The starting design is a 63-residue helical minibinder for the endoribonuclease YoeB from Bacilli, and the prediction finds no reliable way to seat it on this target. All structures and binding effects described here are computed, so experiments could show something different.

Target sequence: MSVWKVRAHRVIRKEHIPLLEKAGLKKDFDEIVEALKENPFANIRRQEKLSPKSRGLYSMRINNKHRVVYSINKKDKEVTIFAAWSHYEKNMPKS

Starting binder sequence: MSEIEKLLRYMPYFYYGFIPLLKRLGLIPASIKFKSDDEMKEYFRKHPDLFYKVLDELKKEAD

The first variant changes binder Phe14 to Ser in helix 1 and Leu58 to Met in helix 3, and the predicted effect is positive. The binder now takes up a defined position, with Met58 against target His9 and Phe82, and Ser14 just grazing target His16, Phe82 and Ala83. The small serine may let helix 1 approach while the flexible methionine adapts to the surface, though their contributions cannot be separated. Both substitutions are carried forward.

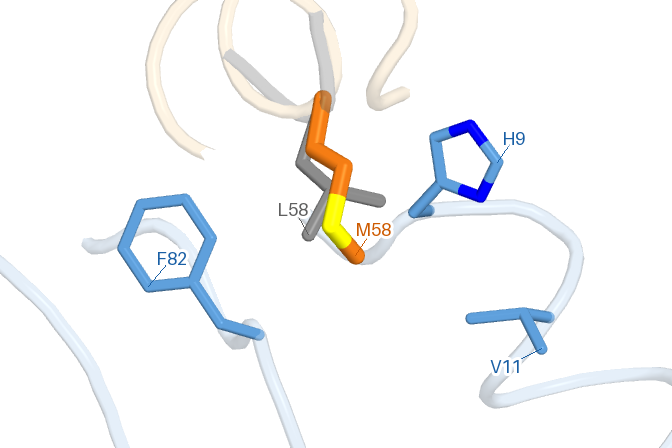
Binder Leu58 to Met, with the old side chain in gray, the new one in orange, and target His9, Val11 and Phe82 in blue. Throughout, dashed lines are the polar contacts of just the one model drawn; the text counts only contacts that most of the models share.

Changing Tyr52 to Phe together with Asp63 to Asn has a positive predicted effect. Phe52 keeps the contact with target Arg55 and adds target Pro52. Asn63 makes the same hydrogen bonds as the aspartate, to the backbone of target Ala8 and to target Arg13, so these do not require a negative side chain. The added nonpolar contact is a plausible, though unisolated, source of the gain. This variant becomes the best design so far.

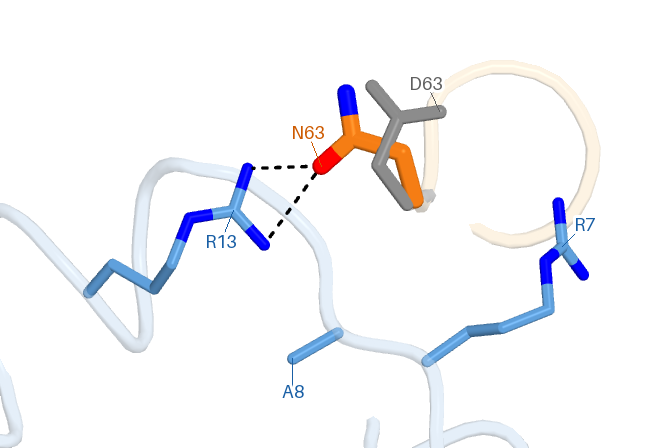
Binder Asp63 to Asn, beside target Arg7, Ala8 and Arg13.

For Asp37 to Tyr with Glu61 to Ser, the predicted effect is negative. In helix 2, where the aspartate had no stable partner, Tyr37 meets target His87, Asn91, Met92 and Pro93 and forms a backbone hydrogen bond with target Lys90. However, Ser61 gives up a hydrogen bond to target His9 and a salt bridge to target Arg10, and binder Lys6 loses its salt bridge to target Glu48. The new contacts apparently do not repay these losses, and neither substitution is kept.

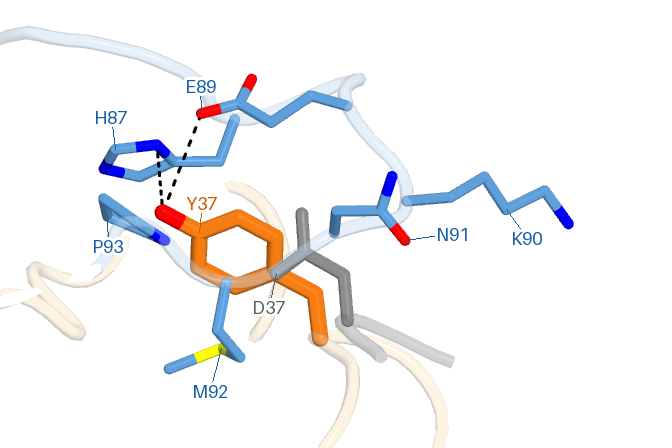
Binder Asp37 to Tyr, with target His87, Lys90, Asn91, Met92 and Pro93.

Lys59 to Leu, Glu61 to Gln and Ala62 to Leu together give a strongly negative predicted effect. The binder can no longer be placed with confidence. The original residues hold the end of helix 3 against the target, through backbone hydrogen bonds to its Arg7 and the glutamate's bonds to its His9 and Arg10. Removing charges and adding bulk may disrupt this close fit. The variant is discarded.

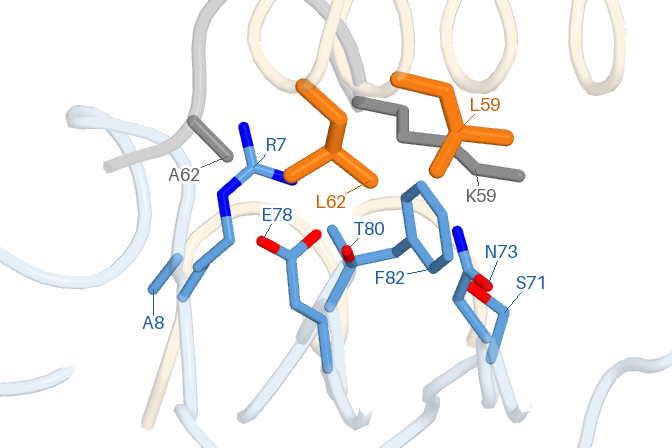
Binder Ala62 to Leu and Lys59 to Leu, overlaid on the earlier design's pose near target Arg7, Ala8, Thr80 and Phe82.

The predicted effect of Leu7 to Tyr with Asn63 to His is negative. Tyr7 retains the leucine's contacts with target Leu50 and Leu57, reaches target Pro52 and hydrogen-bonds to the backbone of target Ser51. His63 preserves the backbone interactions but loses the side-chain hydrogen bond to target Arg13. Either that loss or a poorer fit of the large ring on the leucine patch could be responsible. Leu7 and Asn63 stay.

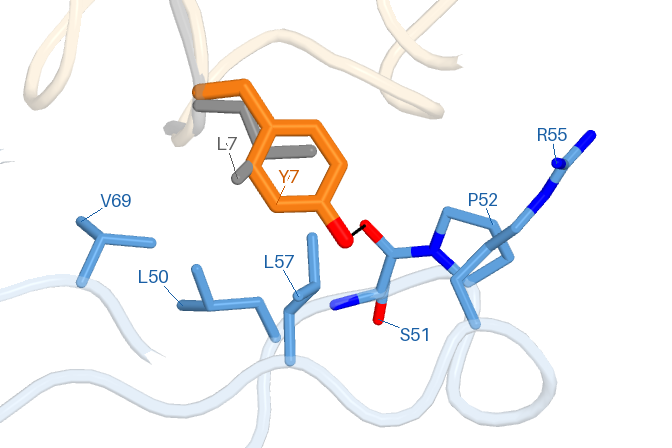
Binder Leu7 to Tyr, among target Leu50, Ser51, Pro52 and Leu57.

A variant combining Tyr15 to Leu, Val54 to Ala and Lys59 to Arg has a strongly positive predicted effect. Leu15 rests against target Tyr88, whereas the tyrosine had no lasting contact. Position 54 remains off the interface, and Arg59 repeats the lysine's contacts with target Arg7 and Phe82. Nearby, binder Pro12 gains target Tyr88, and binder Tyr13 gains target His16 and a hydrogen bond to target Glu15. An unfavorable approach of binder Arg24 to target Arg10 also disappears. This suggests a better seated helix 1, although no single substitution can be credited. All three are carried forward.

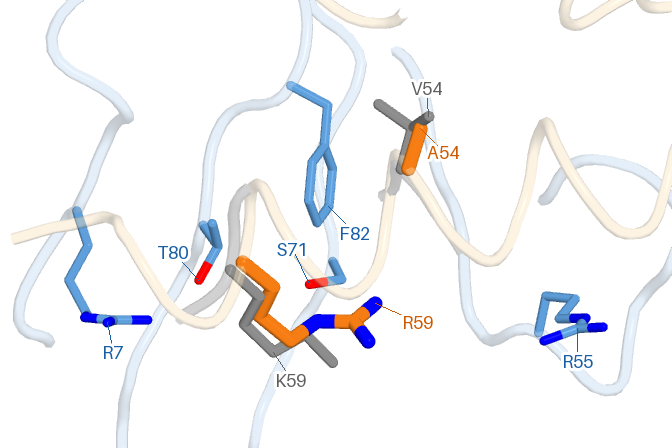
Binder Lys59 to Arg and Val54 to Ala, with target Arg7, Arg55, Thr80 and Phe82.

When Tyr16 to Phe is paired with Ala62 to Glu, the predicted effect is strongly negative. Tyr16 lies against target Glu89 and Met92 and hydrogen-bonds to the Glu89 backbone, while Phe16 holds no persistent contact. Glu62 trades target Arg7 for target His9. Binder Tyr13 also loses target Glu89 and its bond to target Glu15, and binder Met40 leaves target Tyr88. With separate regions disturbed, the cause is ambiguous, and the pair is dropped.

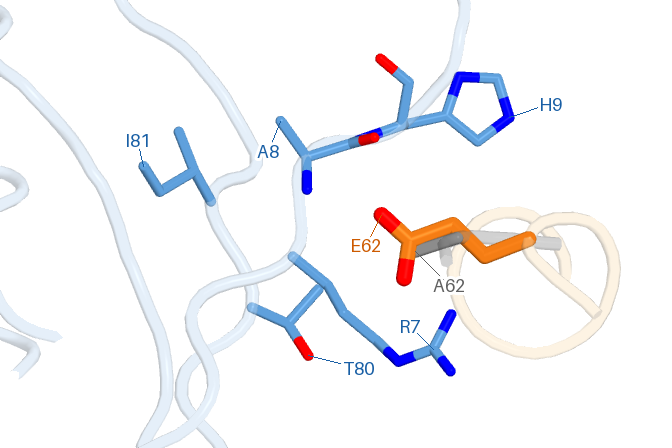
Binder Ala62 to Glu, near target Arg7, Ala8 and His9.

Tyr16 to Phe, this time with Lys41 to Trp, has a strongly negative predicted effect. Trp41 touches target Tyr88 as the lysine does, but Phe16 again disengages, with the same losses at binder Tyr13 and Met40. The repeated pattern suggests that the tyrosine hydroxyl helps hold the ring against the target's C-terminal loop, although Phe16 is not tested alone. The best design so far is unchanged.

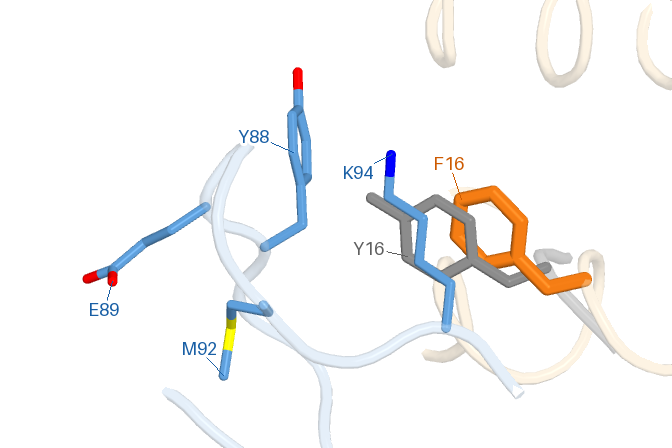
Binder Tyr16 to Phe, with target Tyr88, Glu89, Met92 and Lys94.

On its own, Glu61 to Leu is essentially neutral in its predicted effect. Leucine stays against target His9 without the glutamate's hydrogen bond, so that bond seems dispensable. The hydrogen bonds from binder Tyr13 to target Glu15 and from binder Tyr16 to target Glu89 also vanish at no evident cost. The Phe16 variants therefore probably suffer from more than the loss of those bonds, perhaps from the whole ring losing contact. Glu61 is retained.

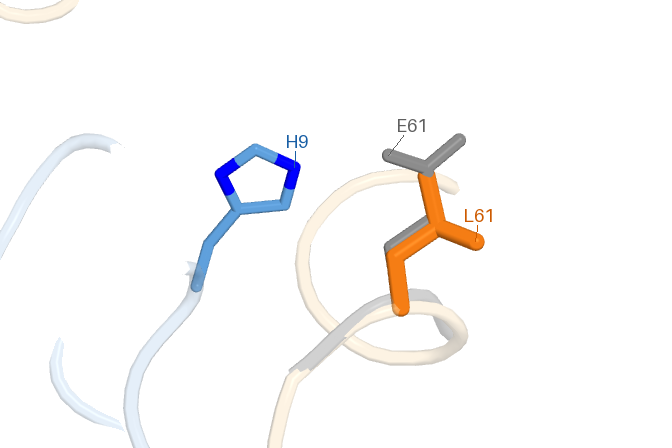
Binder Glu61 to Leu, next to target His9.

Substituting Pro12 to Ser, Tyr13 to Glu and Tyr16 to Pro produces a large negative predicted effect. Ser12 and Glu13 both hydrogen-bond to target His87, but much of the broad contact made by the original rings is gone, including that of Tyr13 with target Glu15, His16 and Leu19. Pro16 has no stable partner, and binder Asp37, Met40 and Lys41 all leave target Tyr88. A carboxylate near target Glu15 and Glu89 may be repelled, and a new proline may distort the helix. None is kept.

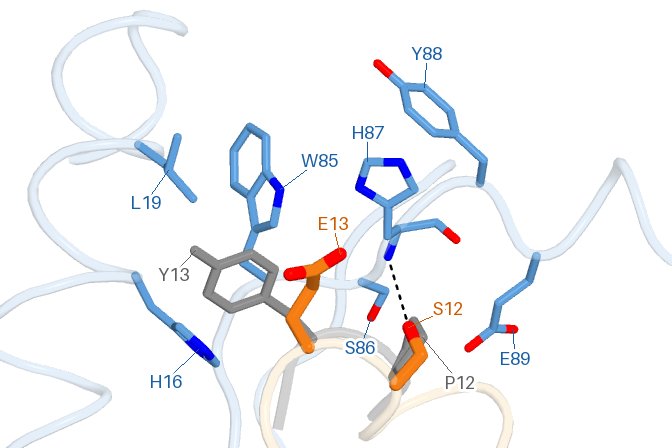
Binder Tyr13 to Glu and Pro12 to Ser, with target His16, Trp85, His87, Tyr88 and Glu89.

With Leu15 to Phe, Tyr16 to Ile and Phe52 to Arg, the predicted effect is strongly negative. No dependable binding arrangement remains, so only the old contacts offer clues. Leu15 and Tyr16 face the target loop carrying Tyr88 and Met92, and an arginine at position 52 would put a positive charge beside target Arg55. Any of the changes could contribute, and the variant is set aside.

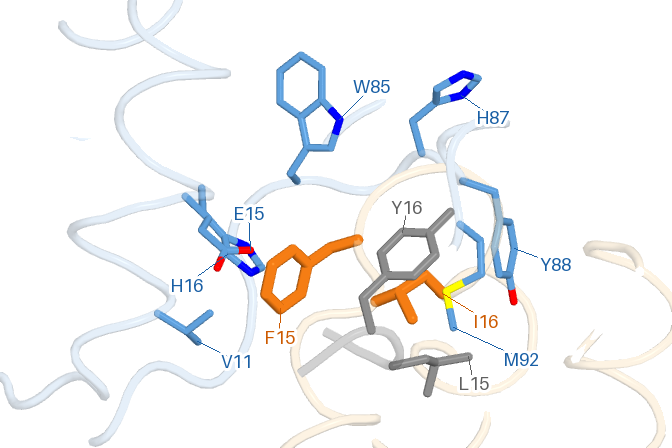
Binder Tyr16 to Ile and Leu15 to Phe, overlaid on the earlier design's pose near target Trp85, His87, Tyr88 and Met92.

Lys6 to Gln, Leu55 to Ala and Met58 to Lys have a strongly negative joint predicted effect. The binder's position becomes uncertain. In the best design so far, Lys6 pairs with target Glu48, Leu55 covers target Leu57 and Phe82, and Met58 lies against target His9, Ile12 and Phe82. The variant removes a salt bridge, shrinks one hydrophobic side chain and puts a charge in place of another, which plausibly undoes the fit around target Phe82. It is not carried forward.

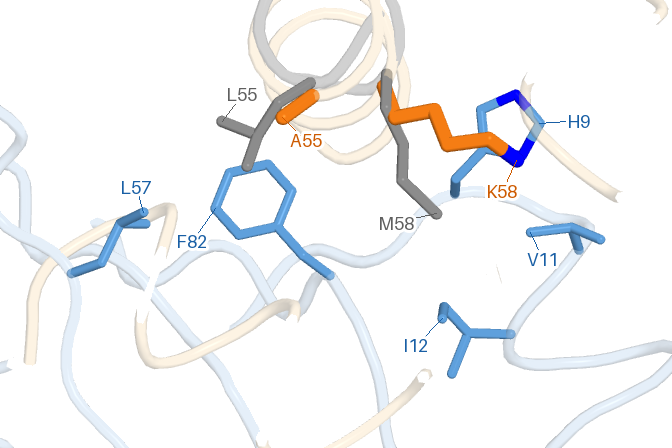
Binder Met58 to Lys and Leu55 to Ala, overlaid on the earlier design's pose beside target His9, Ile12, Leu57 and Phe82.

For the combination of Leu15 to Phe, Ile32 to Met and Lys33 to Val, the predicted effect is strongly negative. Phe15 loses the leucine's contact with target Tyr88, and the two loop positions lose their faint touch on target Ser95. Binder Pro12 and Tyr13 also shed contacts, while binder Tyr10 and Arg59 gain target Val69 and Thr80, respectively. Since neither tyrosine nor phenylalanine at position 15 engages the target, an aromatic ring may fit poorly there. The variant is rejected.

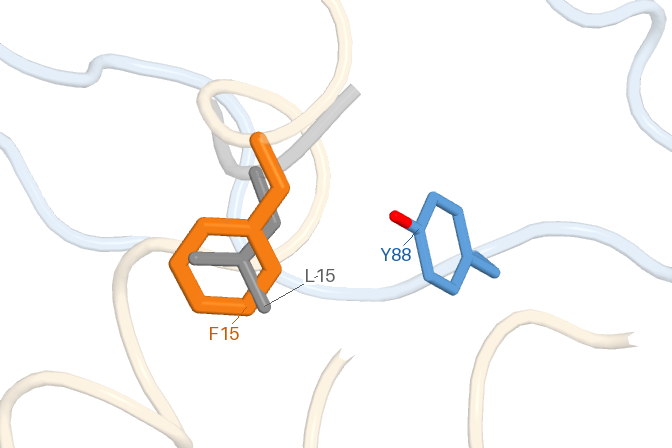
Binder Leu15 to Phe, beside target Tyr88.

Changing Met11 to Val, Tyr13 to Ser and Met58 to Thr leads to a large negative predicted effect. The complex has no well-defined arrangement. All three substitutions shorten side chains that reach hydrophobic parts of the target: its Val69, Phe82 and Ala83 for Met11, its Leu19 and Trp85 for Tyr13, and its Ile12 and Phe82 for Met58. Lost burial is a likely cause, and beta-branched valine and threonine also suit helices less well than methionine. The best design so far stands.

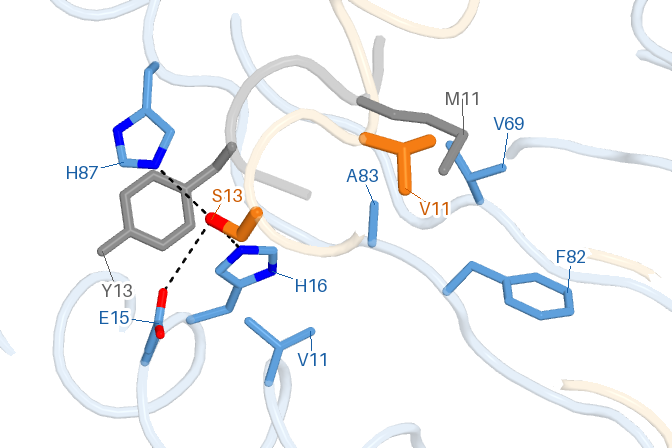
Binder Tyr13 to Ser and Met11 to Val, with target Glu15, His16, Val69, Phe82 and Ala83.

The predicted effect of Lys41 to Tyr, Arg59 to Pro and Glu61 to Arg is strongly negative. The binder again lacks a reliable placement. Proline could bend helix 3 just where the backbone of residue 59 bonds to target Arg7, and Arg61 would bring a positive charge near target Arg10. The part played by Tyr41, at a position facing target Tyr88, is unknown. All three are dropped.

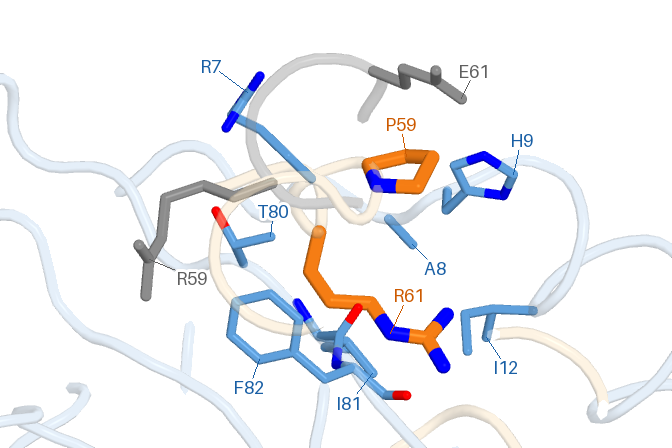
Binder Arg59 to Pro and Glu61 to Arg, overlaid on the earlier design's pose near target Arg7, Ala8, His9 and Phe82.

The single substitution Tyr13 to Met has a positive predicted effect. Methionine forgoes the hydrogen bond to target Glu15 but still contacts target Glu15, His16, Leu19, Trp85 and Glu89, and it adds target Met92. Binder Tyr10, Tyr16 and Ile19 gain contacts with target Val69, Lys94 and Ser95, respectively. This site appears to reward a long, adaptable nonpolar side chain more than a hydroxyl bond. Met13 is carried forward.

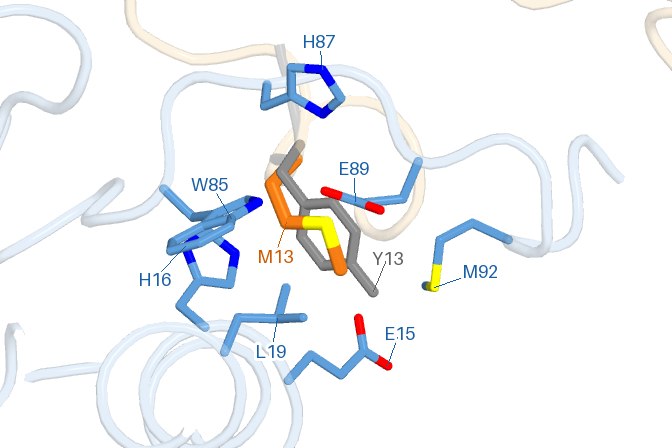
Binder Tyr13 to Met, among target Glu15, His16, Leu19, Trp85, Glu89 and Met92.

Pairing Leu7 to Ala with Gly17 to Leu gives a negative predicted effect. Alanine scarcely reaches target Leu50 and Leu57, which the leucine covers. Leu17 gains a contact with target His9, but binder Ile19 and Phe34 lose their hold on target Ser95 and Lys94, respectively. An underfilled leucine patch or a loosened target tail could explain the result, and neither substitution is kept.

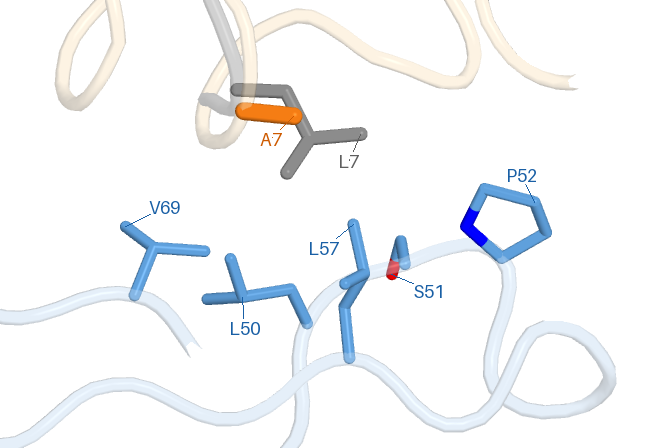
Binder Leu7 to Ala, near target Leu50, Pro52 and Leu57.

For Pro12 to Ser alone, the predicted effect is negative. Proline fits against target Ser86, His87 and Tyr88, whereas serine keeps only His87. The contacts that binder Tyr10, Tyr16 and Ile19 gained alongside Met13 are lost too. The rigid ring probably both fills this part of the loop and helps position its neighbors, and Pro12 stays.

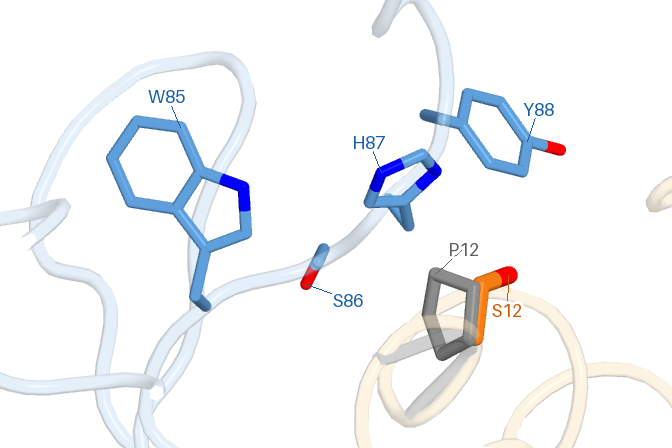
Binder Pro12 to Ser, with target Trp85, Ser86, His87 and Tyr88.

The best design overall is the variant that introduces Tyr13 to Met. It also carries Phe14 to Ser, Tyr15 to Leu, Tyr52 to Phe, Val54 to Ala, Leu58 to Met, Lys59 to Arg and Asp63 to Asn. Relative to the start, the predicted effect is strongly positive, and the interface is modelled with confidence.

Final binder sequence: MSEIEKLLRYMPMSLYGFIPLLKRLGLIPASIKFKSDDEMKEYFRKHPDLFFKALDEMRKEAN

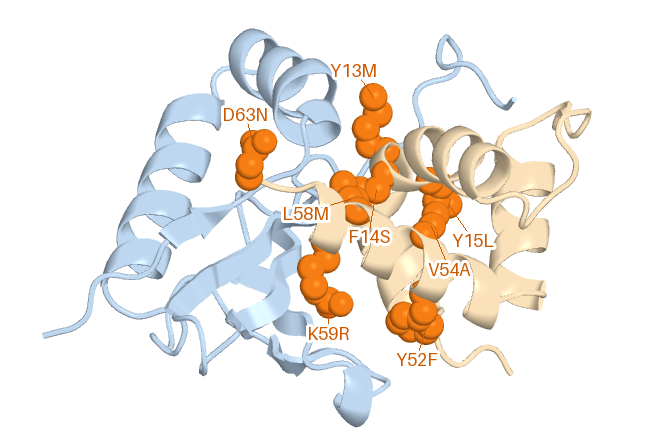
The whole final complex, with the target in pale blue, the binder in pale orange and the side chains that differ from the start as orange spheres.

The predictions favor a binder that covers the target's hydrophobic strand residues Leu50, Leu57, Val69 and Phe82 with substantial aliphatic side chains, here binder Leu7, Met11, Leu55 and Met58. At the edges of this patch, binder Lys6 and Tyr10 make polar bonds to target Glu48, and binder Phe52 meets target Pro52 and Arg55. Binder residues 59, 62 and 63 use their backbones to bond to target Arg7, Ala8 and Arg13, while position 61 accepts glutamate or leucine.

Along the target's C-terminal loop, from Trp85 to Ser95, single substitutions support proline over serine at binder position 12 and methionine over tyrosine at 13. Binder Phe34, Asp37, Met40 and Lys41 add contacts around target Tyr88 and Lys94. Combined substitutions point, less directly, to a small residue at binder position 14, tyrosine at 16 and leucine rather than an aromatic ring at 15, although Leu15 is not among the final design's steady contacts. The predictions disfavor variants that shorten or charge the hydrophobic anchors, remove the Tyr16 hydroxyl, or put proline at 16 or 59. They also suggest that an added hydrogen bond or contact is not worth having when it comes at the expense of the existing fit.